# Side-chain changes in a minibinder for oligoribonuclease

The target was oligoribonuclease from Vibrio cholerae serotype O1.

Target sequence: MSFSDQNLIWIDLEMTGLDPEMHKIIEMATIVTDSELNILAEGPVIAIHQPESELAKMDEWCTTTHTASGLVARVRQSQVSEEEAIDQTLAFLKQWVPEGKSPICGNSIGQDRRFLYKHMPRLEAYFHYRYIDVSTIKELTRRWQPEVLKEFSKTGSHLALDDIRESIAELQFYRKAVFKI

Starting binder sequence: GLTEEERIRAAAAAFRAVFARMRQEILDRHASGGPDQLSDEDVEAALEELERKRRYYADYAWRKHGYDPDE

Folding the sequences together gives this model.
């Protein structure tokens, strides 16, 4: 009962920087939820191999952050190419969501989509052209109900979950606090 | 408690220190007078680009690590 054209694909990328023309994707993860934001399945978390010349393009912040998290080491050790990462991710998604049906879901997800369009067009094409970007709801909440956003900060709602789970949880919070449903 | 709060403050301070160093490198290139010297216009553009990058990574820091470097 899980496969549905109403299911939502959540994606998060880590990159060597912010410019798709200069930088590369180094990690990719996906989660599928139903339309009520219940997690149905967690996809592969894939460190994507990149040569030292691509890693050298990272600025100090990226280098420091990705070294400290262990991502640089995992990227160096990975034997997974970009094409293989696409194949593994699509094999997972096809079990849950038809091609072209889900908007791309995440947090500040427009940046991720720019990288997918440049470097992973087969995967980018699997999404509908629309977005569910949690940062949009955050920006509206900041302007229309700032007290809700302050309440979220005061509860220390940074979760111990992975980034995608945190994005889903943030939208669940707005669903209750802003949409009231 | 206090230990977690100290870790958050340290992470925010480390973030600010990294971006301060990157900013100083741009300013140093402006002042250098050597072959790598930036013009006034190039320095202004580089500082603007650095600030756009910093704002993006500040949001990333909150999402990924739970600290706000602007506090």
């Amino acid at each position: 009962m899980s496969f549905s054209d109403q299911n939502l694909i959540w994606i998060d990328l880590e990159m060597t920087g912010l410019d798709p023309e200069m930088h590369k994707i180094i990690e990719m993860a996906t989660i599928v939820t139903d339309s009520e934001l219940n997690i149905l399945a967690e996809g592969p978390v894939i460190a994507i191999h990149q040569p030292e010349s691509e890693l050298a393009k990272m600025d100090e912040w990226c280098t420091t952050t990705h070294t400290a998290s262990g991502l640089v080491a995992r990227v160096r050790q990975s034997q997974v190419s970009e094409e293989e990462a696409i194949d593994q991710t699509l094999a997972f998604l096809k079990q849950w969501v038809p091609e072209g049906k889900s908007p791309i879901c995440g947090n500040s997800i427009g940046q991720d989509r720019r990288f997918l369009y440049k470097h992973m067009p087969r995967l980018e094409a699997y999404f509908h052209y629309r977005y569910i970007d949690v940062s949009t709801i955050k920006e509206l909440t900041r302007r229309w109900q700032p007290e809700v956003l302050k309440e979220f900060s005061k509860t220390g709602s940074h979760l111990a979950l992975d980034d995608i789970r945190e994005s889903i949880a943030e939208l669940q919070f707005y669903r209750k606090a802003v949409f009231k449903i | 408690g206090l230990t977690e709060e100290e870790r958050i403050r340290a992470a925010a301070a480390a973030f600010r220190a990294v971006f301060a160093r990157m900013r100083q490198e741009i300013l140093d290139r402006h002042a250098s007078g050597g072959p790598d010297q930036l013009s006034d216009e190039d320095v202004e553009a580089a500082l603007e680009e650095l600030e756009r990058k910093r704002r993006y990574y500040a949001d990333y820091a909150w999402r990924k690590h739970g600290y706000d470097p602007d506090e």

All structures, and all judgments of whether binding rose, fell or held, were computed rather than measured.

## 1. E4I and I8H

In the binder's first helix, E4 grazed target H158, and I8 had no consistent partner. With both mutated, computed binding stayed about the same, so the starting sequence remained the working design.

I4 lay against target S157, H158 and L159, while H8 found no stable contact. The binder also shifted, and its Y60 lost contact with target E14 and W61. Gains and losses may have cancelled.

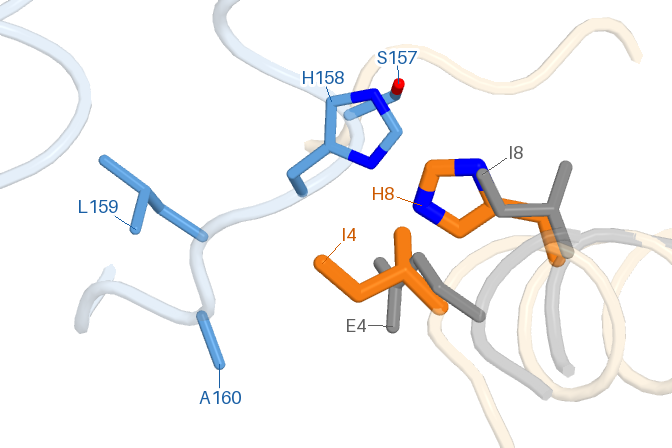
E4I and I8H near target S157, H158, L159 and A160, with the old binder overlaid on the new pose, old side chains gray, new ones orange and target residues blue. In every panel, a dashed line is a polar contact in that particular model; the description keeps to bonds found in a majority of the models.

## 2. Y56I and W62Y

In the binder's second helix, Y56 rested on target L18 and Q111, and W62 brushed target K138 and F152. The pair left computed binding essentially unchanged and was not kept.

In a shifted pose, I56 still reached target L18 but not Q111, and Y62 lightly touched target K138 and S153. The contact with target Q111 appeared dispensable.

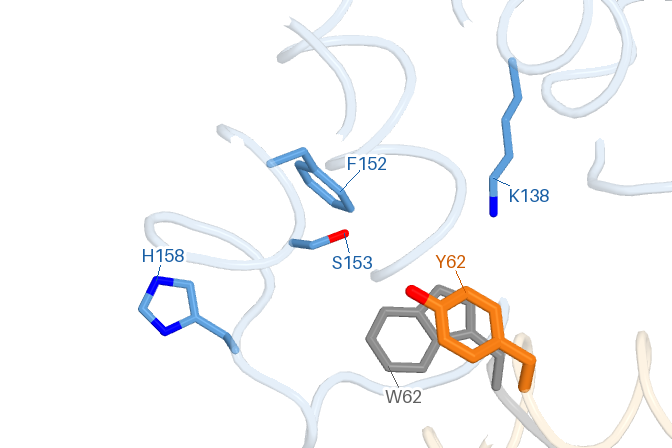
W62Y beside target K138, F152, S153 and H158.

## 3. F15V and M22N

Binder F15 sat against target W61, and binder M22 against target D59 and E60. Computed binding went down sharply, and both mutations were discarded.

The binder could not be placed reliably, so there were no new contacts to read. Valine offers less surface than phenylalanine, and asparagine is shorter and more polar than methionine. Either could have undermined the first helix's packing.

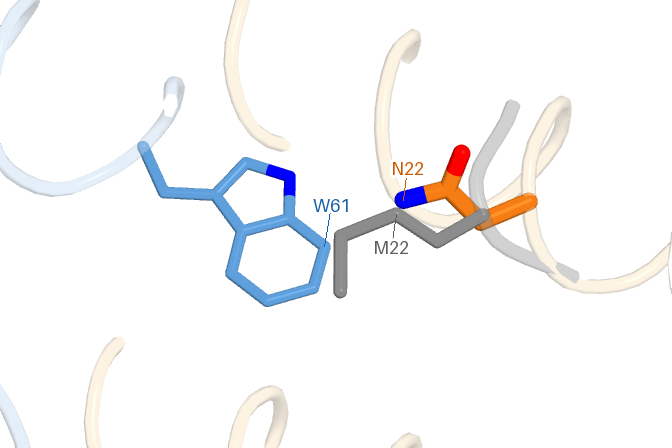
M22N and target W61, with the old binder overlaid on the new pose.

## 4. Y57K and R63L

Binder Y57 contacted target L18, W61 and C62, while binder R63 leaned on target N107. A large drop in computed binding followed, and the working design stood.

The modelled placement was again uncertain. Putting a charged lysine where an aromatic ring had covered a nonpolar patch was a plausible cause, although its effect could not be separated from that of R63L.

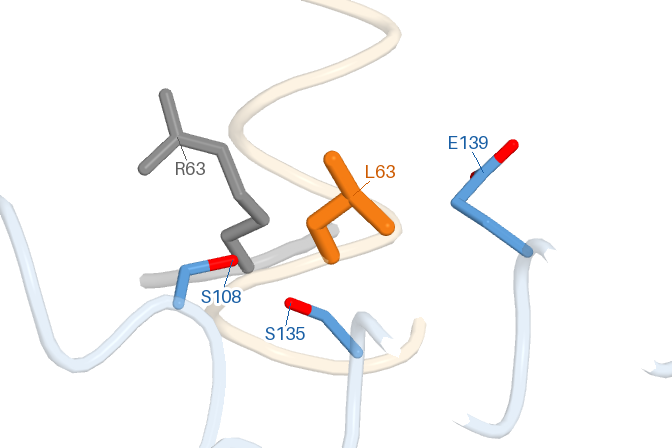
R63L near target S108, S135 and E139, with the old binder overlaid on the new pose.

## 5. V18G

Binder V18 nestled against target E60 and W61. With glycine there, computed binding went down, so valine stayed.

No trustworthy arrangement of the complex emerged. Glycine removes the side chain and makes a helix less stable, so lost packing, a looser helix or both could have been responsible.

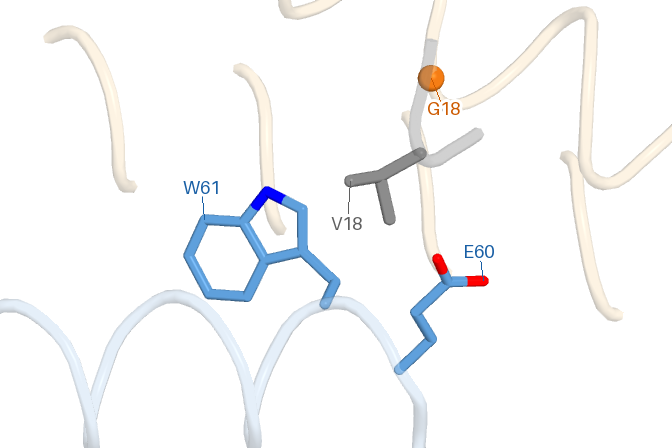
V18G next to target E60 and W61.

## 6. I8H and R63D

Binder I8 still lacked a regular partner, and binder R63 lay against target N107. Computed binding went up, and this variant became the working design.

The binder settled into a different pose. D63 kept the packing against target N107, hydrogen-bonded to target N107, S108 and S135, and formed a salt bridge with target K138. Backbone hydrogen bonds also linked it to target K138 and K154. H8 only grazed target K154.

A short, negative side chain seemed well suited to this cluster of hydrogen-bond donors. The network apparently outweighed the nearby negative charge of target E170 and the loss of bonds from binder Y60 and K64 to target E14. The contacts pointed toward D63, but neither mutation was tested alone.

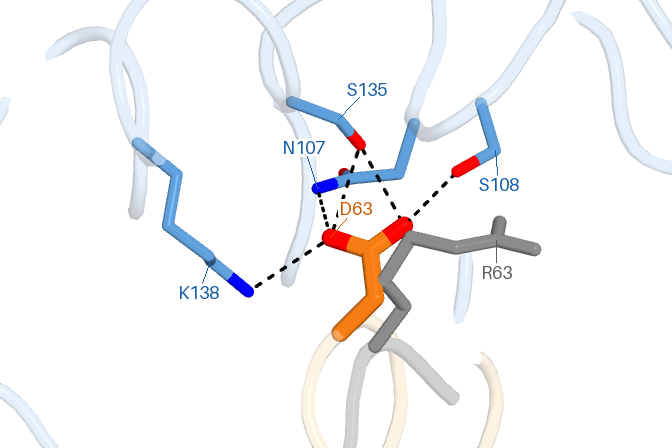
R63D among target N107, S108, S135 and K138, with the old binder overlaid on the new pose.

## 7. K53V and Y56M

Binder K53 formed a salt bridge with target D59, and binder Y56 touched target L18 and Q111. Computed binding held roughly level, and neither mutation was carried forward.

Both new side chains met target L18, and binder Y60 gained contacts with target L18, S108 and Q111. The added packing may have made up for the missing salt bridge.

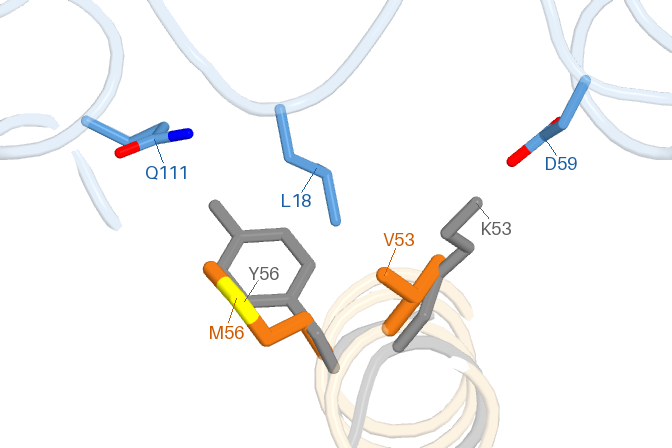
K53V and Y56M with target L18, D59 and Q111.

## 8. A14Q and E25K

Binder A14 skimmed target W61. Binder E25 had no steady partner, though in the starting design it had been near target E60. These mutations raised computed binding, and both entered the working design.

K25 formed a salt bridge with target E60, whereas Q14 made only slight contact with target T64. Placing a positive charge opposite an acidic residue was the likelier explanation, though a contribution from Q14 could not be excluded.

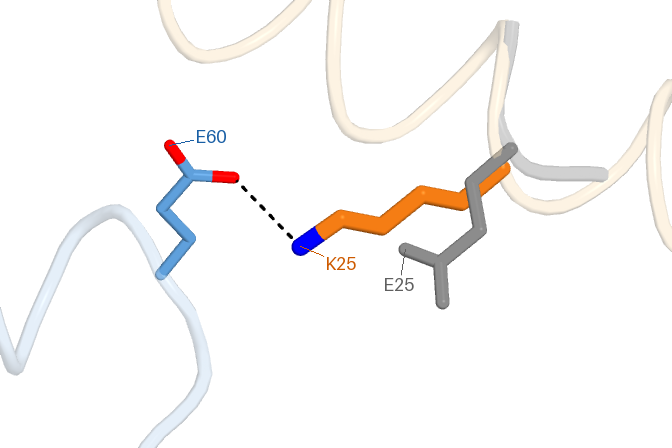
E25K and target E60.

## 9. W62Y

In the working design, binder W62 now lay against target K138 and L149. Changing it alone to tyrosine lowered computed binding, and tryptophan was retained.

Y62 made only glancing contact with target K138, R142 and L149. The smaller ring probably covered this surface less well, and new contacts elsewhere, including those from binder E4 and H8 to target T155, did not appear to compensate.

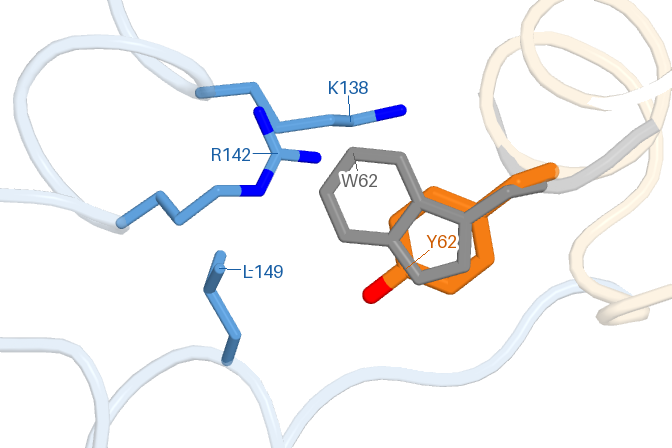
W62Y with target K138, R142 and L149.

## 10. Q14M

Binder Q14 just reached target T64. Methionine made little difference to computed binding, so glutamine stayed.

M14 settled against target W61, but binder H65 lost its hydrogen bond and packing with target H158. One change may have offset the other, or position 14 may simply have mattered little.

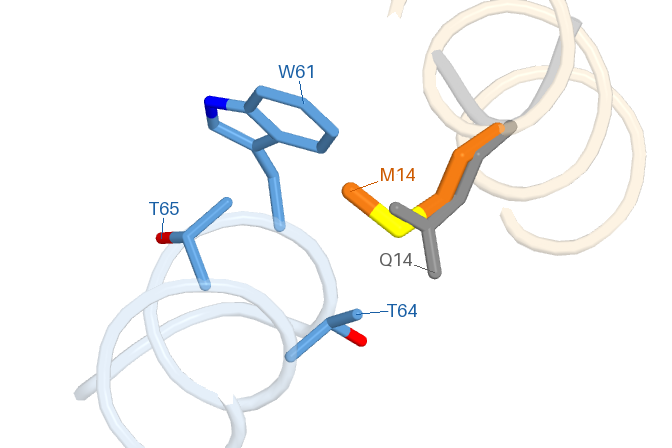
Q14M near target W61, T64 and T65.

## 11. M22K and K25H

Binder M22 rested on target D59 and E60, and binder K25 paired with the charge of target E60. Computed binding fell steeply, and the variant was set aside.

The predicted complex was too uncertain to interpret. Histidine is mostly uncharged at neutral pH and probably gave up the salt bridge, while lysine may have been a poor substitute for methionine's packing, even beside acidic residues. Both trials that replaced M22 went badly, but each included a second mutation.

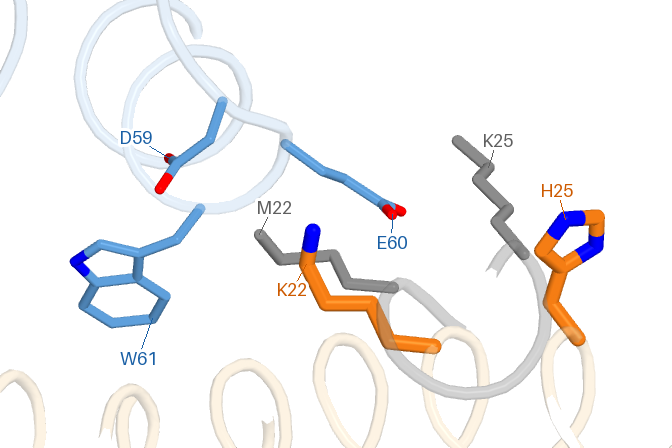
M22K and K25H with target D59, E60 and W61.

## 12. D63S and K64T

Binder D63 held its polar network around target N107, S108, S135 and K138. Binder K64 formed a salt bridge with target D12 and touched target N107. When both were replaced, computed binding went down, leaving the working design as it was.

S63 kept a hydrogen bond to target S108 and made backbone hydrogen bonds with target N107 and K138. T64 still touched target N107 and added a backbone hydrogen bond with target K154. Both salt bridges were gone, which suggested that small neutral polar groups could not stand in for this pair of charges.

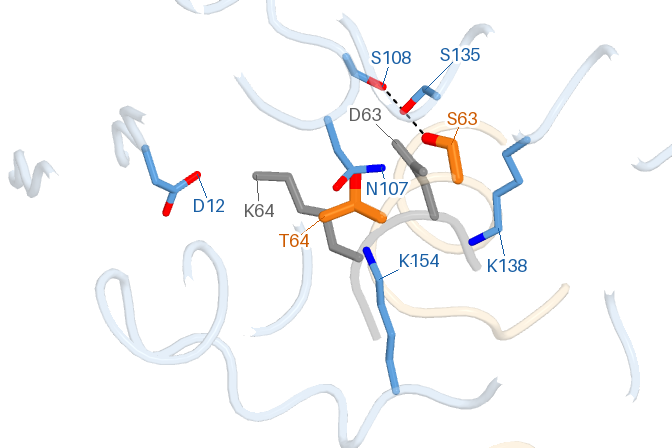
D63S and K64T among target D12, N107, S108, S135, K138 and K154.

## 13. Y56I

Binder Y56 still contacted target L18 and Q111. With isoleucine as the only change, computed binding went up slightly, and the mutation was kept.

I56 retained just the contact with target L18, and neighbouring binder Y57 regained its contact with target C62. A compact nonpolar side chain seemed sufficient here and may have let its neighbour settle. In trial 2, W62Y could have masked this small benefit, although the surrounding sequence also differed.

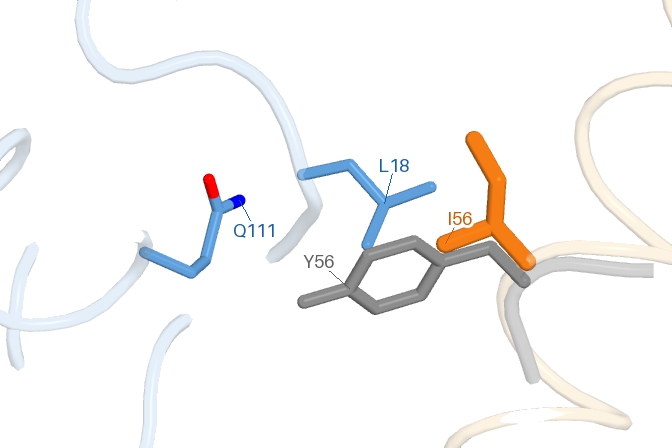
Y56I beside target L18 and Q111.

## 14. H8E

By now binder H8 made a hydrogen bond to the backbone of target K154. Glutamate sent computed binding down, so histidine remained.

E8 merely brushed target S153. Binder E4 also lost its hydrogen bond to that serine, and binder D63 and H65 lost packing against target N107 and H158, respectively. Histidine can donate a hydrogen bond, whereas charged glutamate cannot, which may explain why this region loosened.

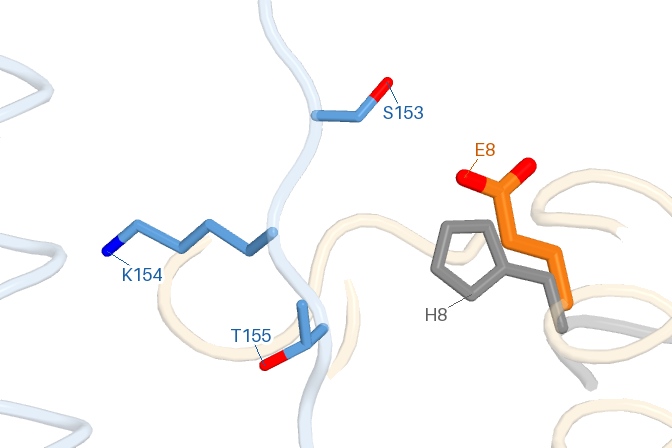
H8E near target S153, K154 and T155.

## The final design and what the target favors

The best design came from trial 13 and carried I8H, A14Q, E25K, Y56I and R63D. Its computed binding was far above that of the start, and its interface was predicted with confidence.

Final binder sequence: GLTEEERHRAAAAQFRAVFARMRQKILDRHASGGPDQLSDEDVEAALEELERKRRIYADYAWDKHGYDPDE

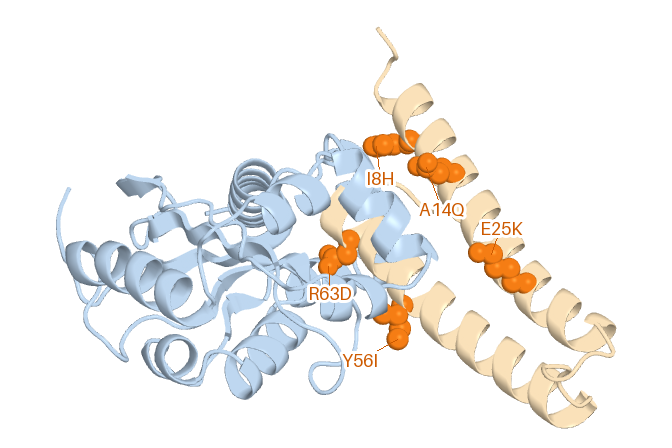
The whole final complex, with the target pale blue, the binder pale orange and side chains that differ from the start as orange spheres.

On the binder's first helix, the predictions favored nonpolar packing: F15, V18 and F19 around target W61, and M22 against target D59 and E60. Positive side chains at binder positions 21 and 25 complemented target E60. At binder position 8, histidine reached the backbone of target K154 and was preferred to glutamate, while position 14 accepted either glutamine or methionine.

On the second helix, they favored aromatic Y57 over target L18, W61 and C62, with a slight preference for isoleucine beside it at position 56. The large ring of binder W62 suited target K138 and R142. Aspartate at binder position 63 matched target N107, S108, S135 and K138, and lysine at position 64 paired with target D12 and D112. Binder F19, R21, Y60 and H65 also made contacts but were never varied.

The predictions argued against glycine at binder position 18, tyrosine at 62 and glutamate at 8, each tested alone. On the less direct evidence of paired mutations, they also disfavored shrinking F15, putting polar or charged residues in place of M22 or Y57, and removing the charges of K25, D63 and K64.